Mutational analysis of a minibinder against 5-carboxymethyl-2-hydroxymuconate isomerase

The target is 5-carboxymethyl-2-hydroxymuconate isomerase from Paracoccaceae.

Target sequence: MPHIVLEHGGLDQPLHPLMQALAEAVAAHPAVPRDAVKVRAHRVDYLLLSGEPSFAHVTLRLMDTRGADQHSELADAVMEVLRRDLPETCALCVETVAIPKASFRKR

Starting binder sequence: MSLSKKEKKEFIELMKRYVKLLKENENDKEKVREIYEEMYKEYEKAKSEKNLPKKLKRIKRKIRREYVKILVDERSGLRELEEELEELANQ

The two are predicted to dock like this:
């Protein structure tokens, strides 16, 4: 049930290939069901950066049943894709956020 | 409970075998996934029984990186990783 939320600005490249690579990288983890990963992207129009021309920030939302090692492994996988697929001048951040399973509902 | 020198060498040899298998099957993503899942289970079992040194944790991270590259249709560095592990196993 991982959700990948990509916030970005200042990029001139199409993002669907990046979104596919992010989903595949997260689904590659043995503890992640292959069909469980969802990805969305939000362009941010108002940016104040420390000299960088662009940014990408991924919030990886994970059920709270996953431990810290899995958070770290998944964050590393996401960062590796971002580094590979985005310009070296792009500011990059990855964080993980726990979703409380007890209150989560989906269809 | 740390690993002995013998146990550490045996673990490096095990990881080297997984790298070789990944390299040999790199054109078959389903097989690559099966190989990595088996390696992951072996690593997690070892971690649950012993304190693994940073060197072994770094090896796992490098293997994961190359595995992910295969799955996302990127060129892998498995040949180079295999050479690195051979050097580590021989001190």

All structures and binding outcomes described here are computed predictions, not measurements.

1. Leu71Ile outperforms the starting design in silico by a wide margin. Leu71, in the binder's third helix, rests against target Ala28; isoleucine keeps that contact and adds target Glu24. Binder Val72 also gains contact with target Ala25, although binder Asp73 comes near the like-charged target Glu24. The side chains differ only in branching, so a closer fit to this alanine-rich target helix is the likely explanation. This variant becomes the reference, the best design so far, on which further mutations are made.

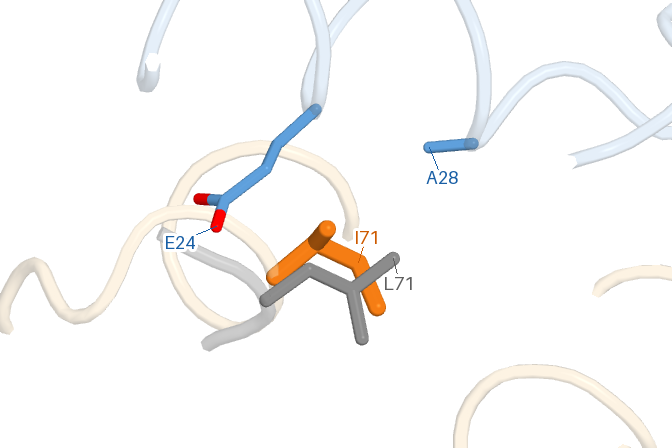
Leu71Ile beside target Glu24 and Ala28, with the old side chain in gray, the new one in orange and target residues in blue. Throughout, dashed lines are the polar contacts of just the one model drawn; the description keeps to bonds found in a majority of the models.

2. Ile71Asn greatly underperforms the reference in silico. Isoleucine lies against target Glu24 and Ala28, whereas the asparagine variant yields no reliable binding arrangement. A polar amide is probably a poor substitute for a hydrocarbon next to an alanine methyl group. Ile71 stays.

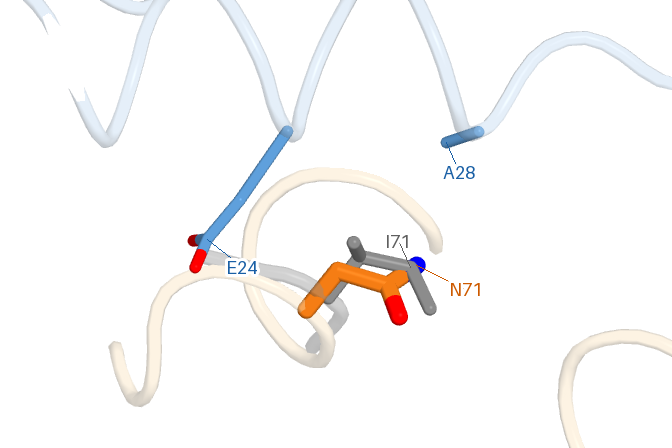
Ile71Asn, overlaid on the earlier design's pose, with target Glu24 and Ala28.

3. Arg64Phe/Glu74Ala outperforms the reference in silico. In the third helix, Arg64 contacts target Glu73 and forms a salt bridge with target Asp76; phenylalanine instead fits against target His29, Glu73 and Ala77. Binder Arg61 now pairs with Asp76. In the following binder loop, Ala74 still touches target Arg84 but gives up the glutamate's salt bridge. Broader nonpolar contact may outweigh the lost charge pairs, though neither mutation is tested alone. Both are carried forward.

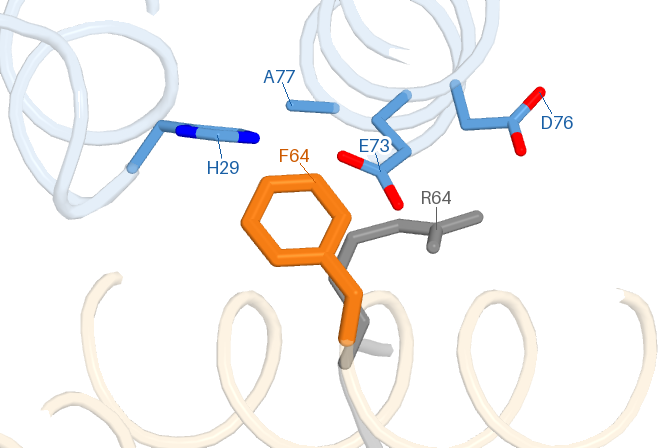
Arg64Phe with target His29, Glu73, Asp76 and Ala77.

4. With Arg33Lys/Lys69Tyr/Ile71Ala/Arg75Glu, the binder underperforms severely in silico. The complex is too uncertain to assign new contacts. In the reference, Arg33 lies against target Arg34 and Ile71 against target Ala28, while Lys69 grazes target Glu80 and Arg75 has no consistent partner. Shrinking residue 71 is a plausible cause, given its earlier sensitivity, but the other mutations may contribute. None is kept.

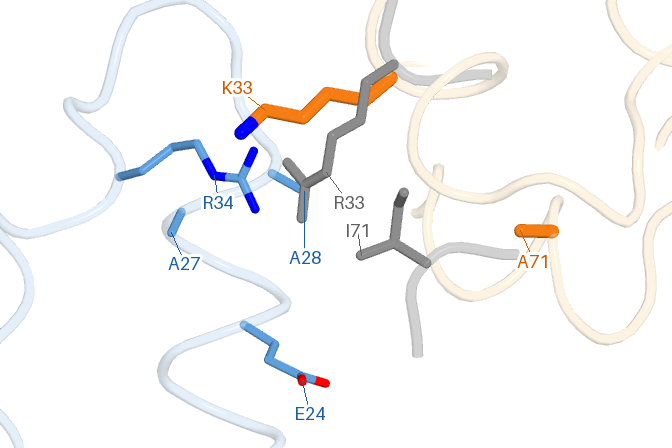
Arg33Lys and Ile71Ala, overlaid on the earlier design's pose, with target Glu24, Ala27, Ala28 and Arg34.

5. Glu37Gln/Phe64Met/Val68Ser/Lys69Tyr underperforms the reference heavily in silico. No dependable pose emerges. The mutations replace Glu37 beside target Pro30, the Phe64 ring against target His29, Glu73 and Ala77, and Val68 against target Ala25 and Ala77; Lys69 is marginal. Losing both a ring and a nonpolar valine may undermine the middle of the interface. The reference stands.

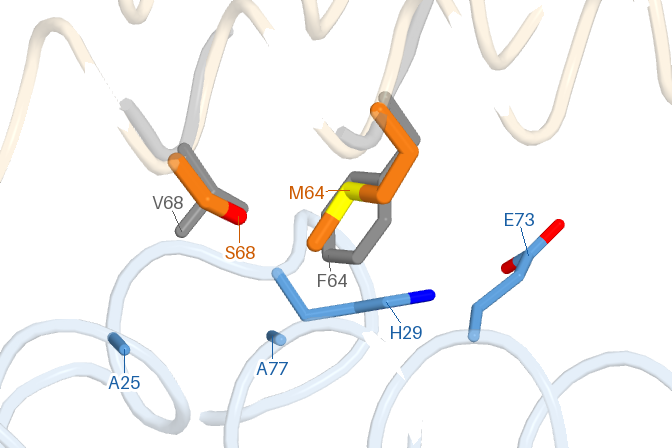
Phe64Met and Val68Ser with target Ala25, His29, Glu73 and Ala77.

6. Lys60Glu underperforms in silico. Lys60, in the third helix, lies along target Glu73 and forms a salt bridge with it. Glutamate places a negative charge near that same carboxylate, and the resulting repulsion probably explains the decline, despite firmer contact between binder Lys69 and target Glu80. The mutation is discarded.

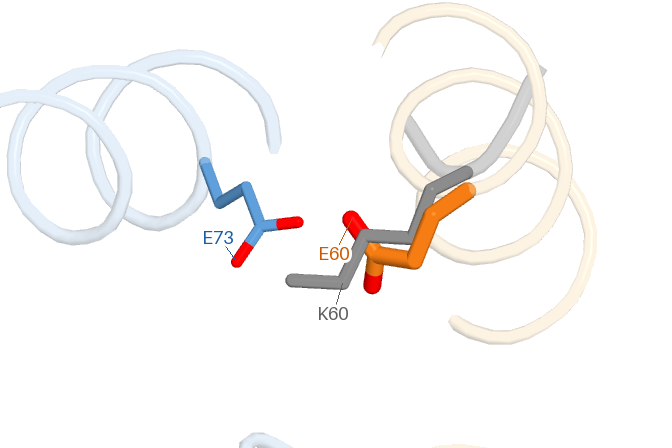
Lys60Glu with target Glu73.

7. Asn51Pro/Val72Ile/Asp73Gly/Ala89Lys outperforms the reference in silico. Val72, at the end of the third helix, contacts only target Ala25. Isoleucine also reaches target Glu80, Val81 and Arg84, with a backbone hydrogen bond to Arg84, while binder Val68 loses contact with Ala25. Binder Gly73 brushes Arg84, and binder positions 51 and 89 have no steady target partner before or after. Bridging two target helices through Ile72 is the likeliest benefit, but it is not isolated. All four mutations enter the reference.

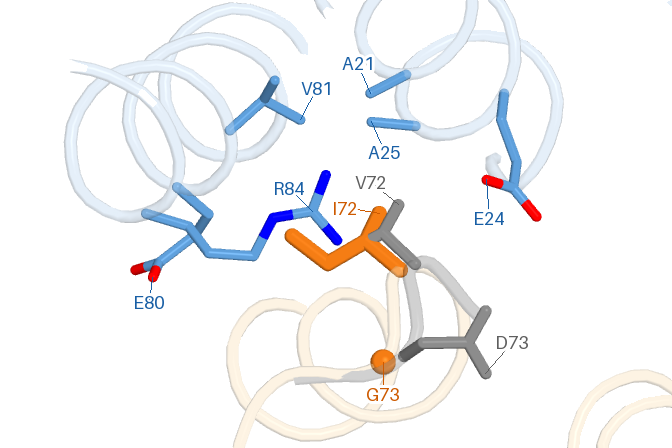
Val72Ile and Asp73Gly with target Ala21, Glu24, Ala25, Glu80, Val81 and Arg84.

8. Glu37Ala/Lys41Glu/Lys60Phe roughly matches the reference in silico. In the second helix, Ala37 preserves contact with target Pro30, and residue 41 has no stable partner in either form. Phe60 loses the lysine's interactions with target Glu73, and binder Lys57 loses its salt bridge to target Asp69. New contacts from binder Arg65 to target Glu80 and from binder Val68 to target Ala25 may compensate. The reference is unchanged.

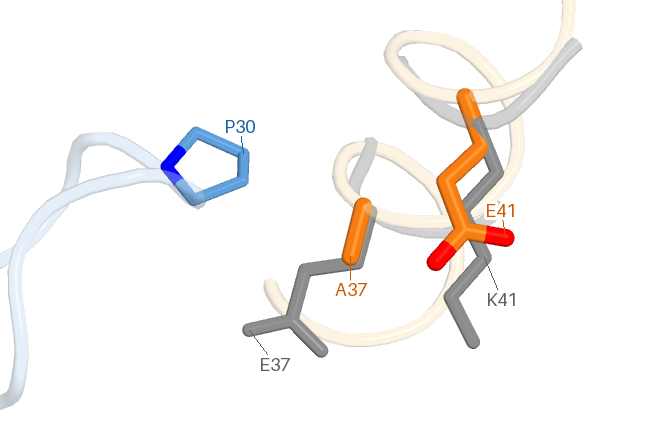
Glu37Ala and Lys41Glu with target Pro30.

9. Tyr36Met/Glu37Ala/Lys60Phe outperforms the reference in silico. Met36 takes over the tyrosine's contact with target Pro30, which Ala37 now only skims. Phe60 rests on target Glu73, without the lysine's salt bridge. Binder Tyr40 gains contact with target Ala31 and a hydrogen bond to target Gln70, suggesting that the second helix settles better against the target loop. The difference from variant 8 could reflect either adding Met36 or retaining Lys41. This variant becomes the reference.

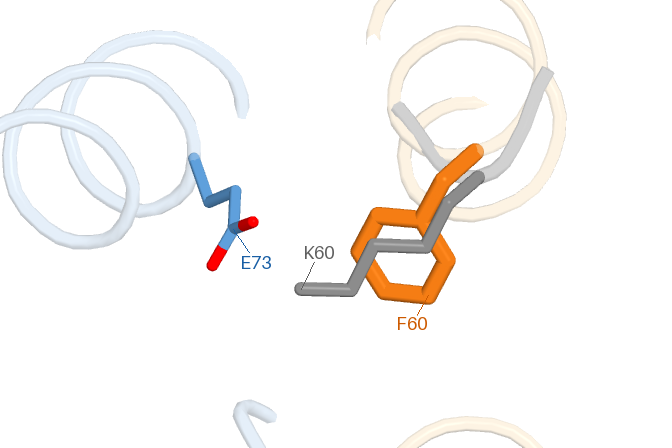
Lys60Phe with target Glu73.

10. Tyr43Phe underperforms the reference in silico. Tyr43, in the second helix, only lightly contacts target Asp69 and Glu73, and phenylalanine has no steady contact. Binder Lys57 also loses target Asp69, and binder Phe60 loses target Glu73. Since only a hydroxyl is removed, that group may help position the binder's edge against this acidic patch. Tyr43 is retained.

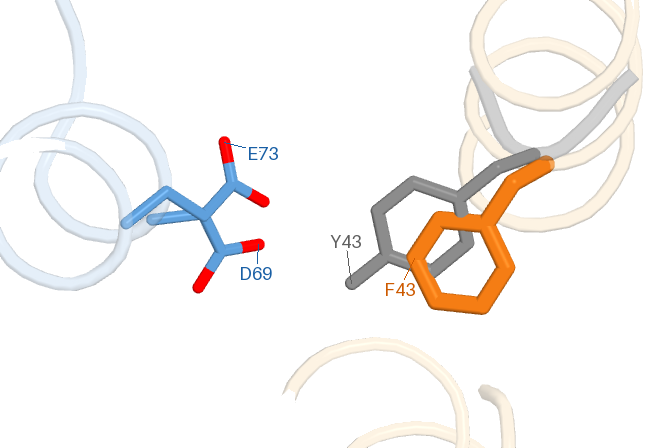
Tyr43Phe with target Asp69 and Glu73.

11. Arg33Gln/Lys47Val/Tyr67His underperforms by a large margin in silico. Gln33 replaces a like-charge contact with a hydrogen bond to target Arg34, but Val47 loses the salt bridge to target Asp69. Tyr67, in the third helix, covers target Ala28 and hydrogen-bonds to its backbone; the shorter histidine hardly reaches it. Binder Met36 and Tyr40 also lose target Pro30 and Ala31, respectively. These losses appear to outweigh the new bond, and the variant is dropped.

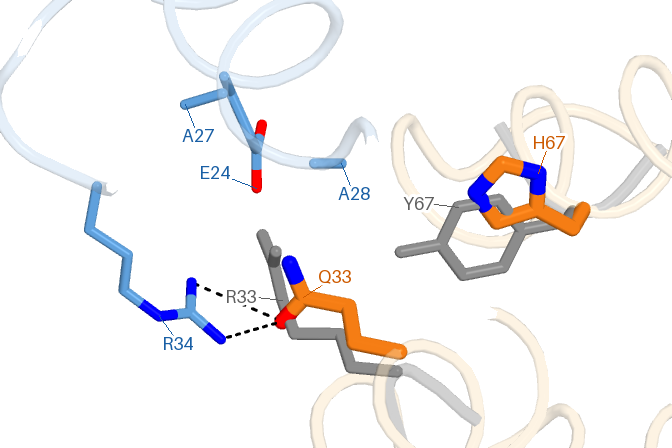
Arg33Gln and Tyr67His with target Glu24, Ala27, Ala28 and Arg34.

12. Phe60Val/Arg61Tyr strongly underperforms the reference in silico. Valine loses the ring's contact with target Glu73. Tyr61 trades the salt bridge with target Asp76 for a hydrogen bond to target Asp69 and contacts with target Ser72 and Glu73. Binder Tyr40 shifts from target Ala31 and Gln70 to Glu73, and binder Met36 leaves target Pro30. The new contacts may thus come at the cost of displacing the second helix. Neither mutation is adopted.

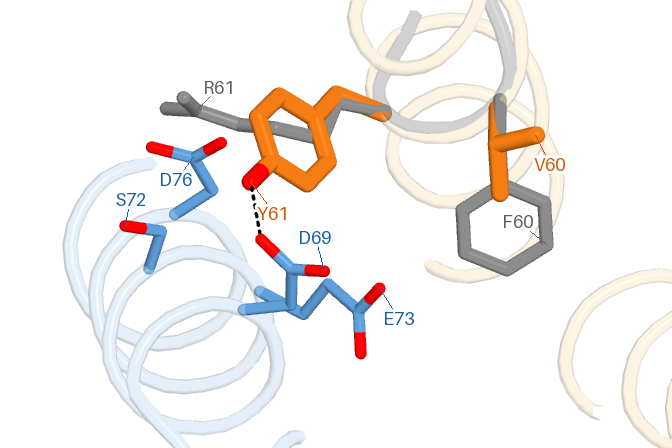
Phe60Val and Arg61Tyr with target Asp69, Ser72, Glu73 and Asp76.

13. For Met36Tyr/Tyr40His/Arg65Gln, the binder underperforms sharply in silico. Residue 36 still contacts target Pro30. His40 keeps target His29 and Pro30 but loses Ala31 and the hydrogen bond to Gln70. Gln65 still touches target Asp76, but lacks the arginine's salt bridge to it and contact with target Glu80. Tyr36 was present in earlier references, so the shorter side chains at 40 and 65 are the more likely causes. The reference holds.

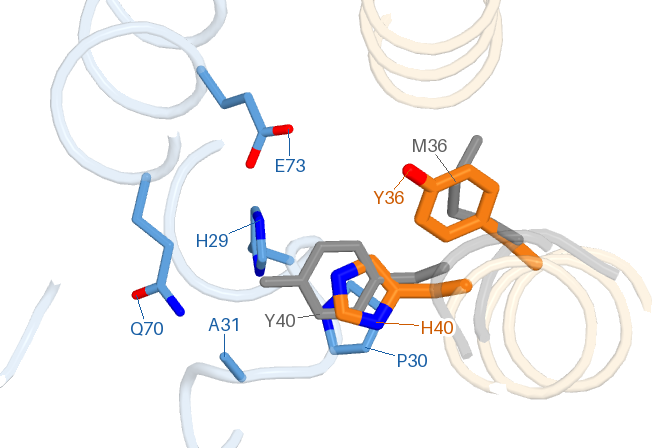
Met36Tyr and Tyr40His with target His29, Pro30, Ala31, Gln70 and Glu73.

14. Leu3Tyr performs on a par with the reference in silico. Neither side chain makes steady target contact from this loop near the binder's N-terminus, consistent with the lack of effect. Leu3 remains.

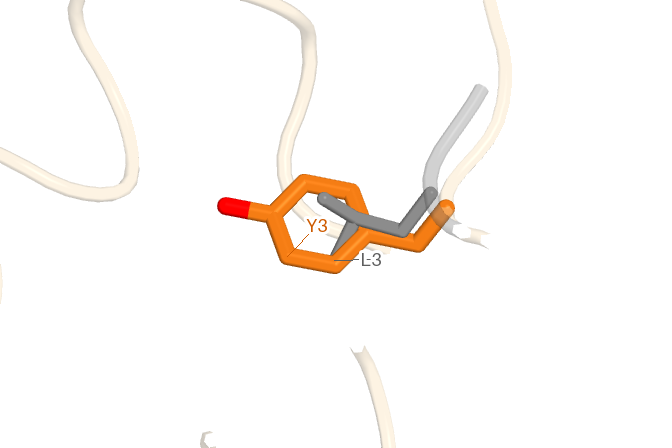
Leu3Tyr, with no target residue close enough to be drawn.

15. Arg33Lys/Phe64Asn/Arg65Asn underperforms the reference in silico. Lys33 no longer contacts target Arg34. Asn64 loses target Ala77 and only grazes target His29 and Glu73, while Asn65 retains faint contact with target Asp76 and Glu80 and no salt bridge. Two short, neutral amides probably supply too little surface and none of the positive charge that suits this acidic helix. The mutations are not kept.

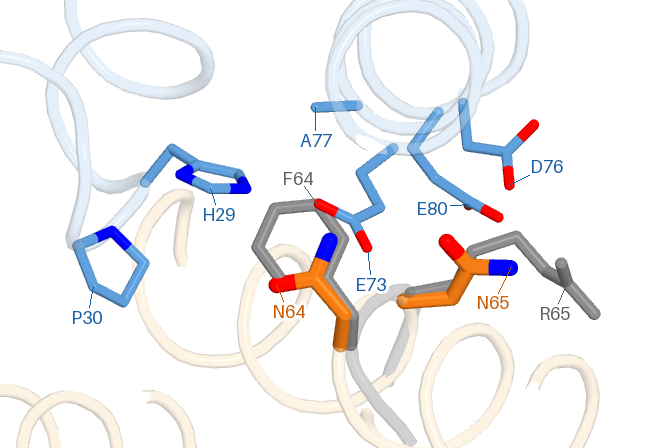
Phe64Asn and Arg65Asn with target His29, Pro30, Glu73, Asp76, Ala77 and Glu80.

16. Tyr67Leu/Val68Met/Ala74Asp greatly underperforms in silico. Leu67 loses both the contact and the backbone hydrogen bond with target Ala28. Met68 keeps target Ala77 but exchanges target Glu80 for Ala28 and His29. Asp74 gives up the alanine's contact with target Arg84 and sits near the like-charged Glu80. The missing tyrosine, added bulk and charge repulsion could each contribute. The reference is retained.

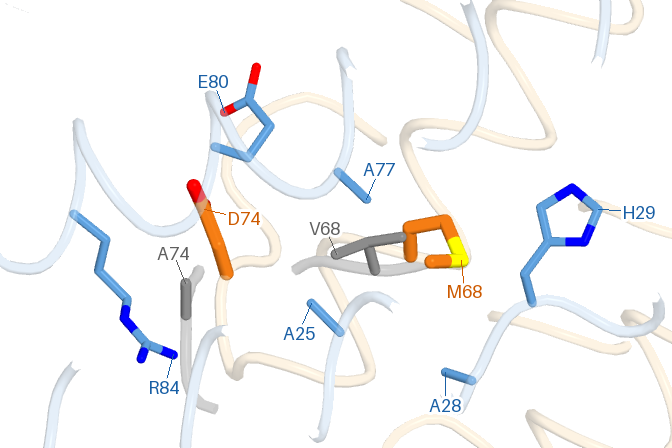
Val68Met and Ala74Asp with target Ala25, Ala28, His29, Ala77, Glu80 and Arg84.

17. Tyr40Ile/Phe64Val/Tyr67Lys underperforms the reference by a wide margin in silico. No credible pose is predicted. The three original rings together cover target Ala28 through Ala31 and reach target Glu73 and Ala77, and the tyrosines hydrogen-bond to target Gln70 and Ala28. Replacing all three probably dismantles the center of the interface, although their separate shares are unknown. The variant is set aside.

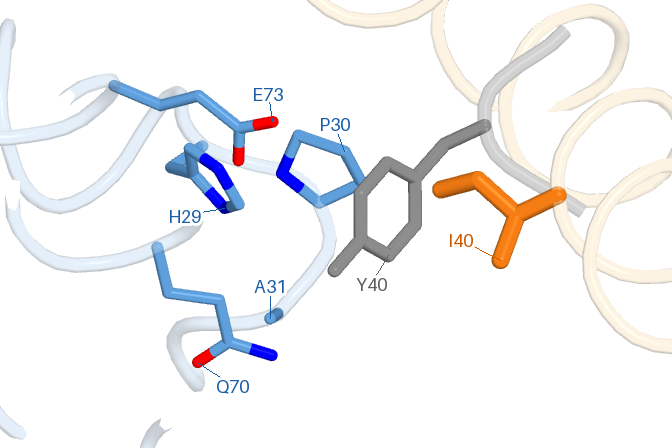
Tyr40Ile with target His29, Pro30, Ala31, Gln70 and Glu73.

18. Arg33Met is about level with the reference in silico. Arg33, in the second helix, lies against target Arg34 despite their shared charge. Methionine removes that repulsion but makes only slight contact, and binder Glu30 loses its salt bridge to Arg34. Either the effects cancel or this edge contributes little. Arg33 stays.

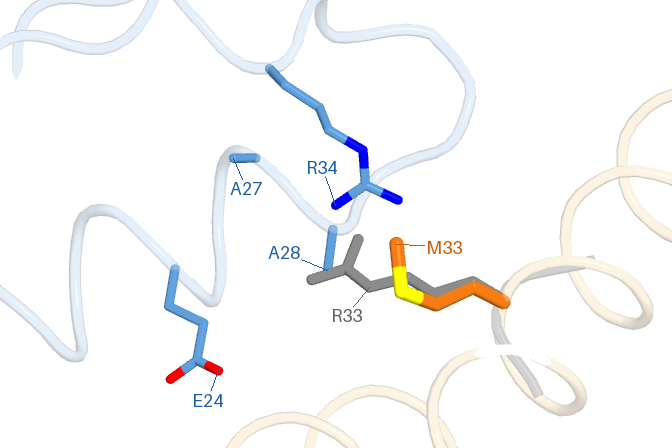
Arg33Met with target Glu24, Ala27, Ala28 and Arg34.

19. Glu30Asp/Arg33Lys/Ala37Leu/Phe64Leu underperforms the reference in silico. Binder Asp30 and Lys33 both lose target Arg34, and Leu37, like alanine, scarcely contacts target Pro30. Leu64 keeps target Glu73 but loses His29 and Ala77. Because variant 18 tolerates weaker contact with Arg34, the missing ring at 64 is the more plausible cause. None of these mutations is carried forward.

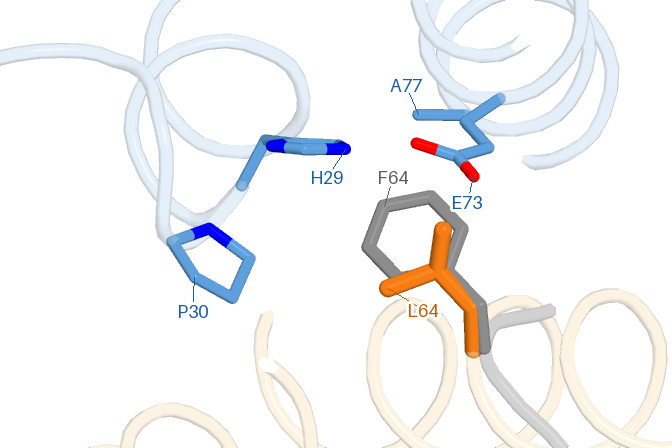
Phe64Leu with target His29, Pro30, Glu73 and Ala77.

The best design overall is variant 9, which combines the mutations from variants 1, 3, 7 and 9. It far outperforms the starting design in silico, and its interface is predicted with confidence.

Final binder sequence: MSLSKKEKKEFIELMKRYVKLLKENENDKEKVREIMAEMYKEYEKAKSEKPLPKKLKRIFRKIFREYVKIIIGARSGLRELEEELEELKNQ

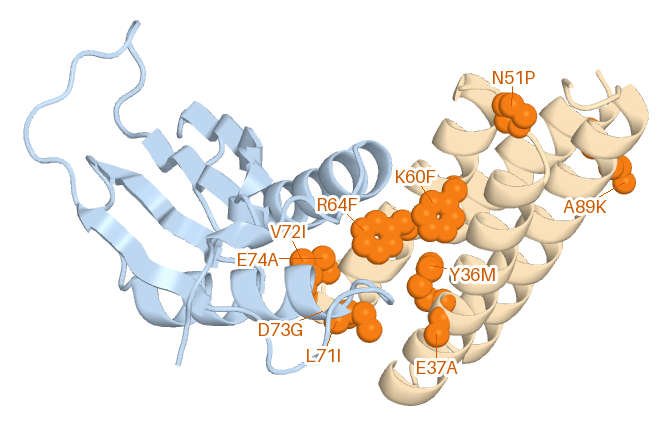
The final complex, with the target in pale blue, the binder in pale orange and side chains that differ from the start as orange spheres.

The predictions favor a binder that covers two target helices and the His29–Ala31 loop with nonpolar and aromatic side chains. Binder position 71 has the clearest preference, for isoleucine against target Glu24 and Ala28. Beside it, Ile72 spans target Ala25 and Val81, and Val68 sits on target Ala77. Three binder rings appear central: Tyr40 over the loop, hydrogen-bonded to target Gln70; Phe64 between target His29 and Ala77; and Tyr67 on target Ala28, hydrogen-bonded to its backbone. Every variant that replaces one underperforms, though always with other mutations present. Binder Met36 on target Pro30 and Phe60 on target Glu73 extend this surface.

Along the target's acidic helix, the predictions favor positive or hydrogen-bonding partners: binder Lys47 and Lys57 at target Asp69, Arg61 and Arg65 at target Asp76, and the Tyr43 hydroxyl nearby. They disfavor glutamate at binder position 60, asparagine at 71 and, less certainly, aspartate at 74 and smaller replacements for the central rings. Binder positions 3 and 33 each tolerate a substitution, with no predicted gain in binding.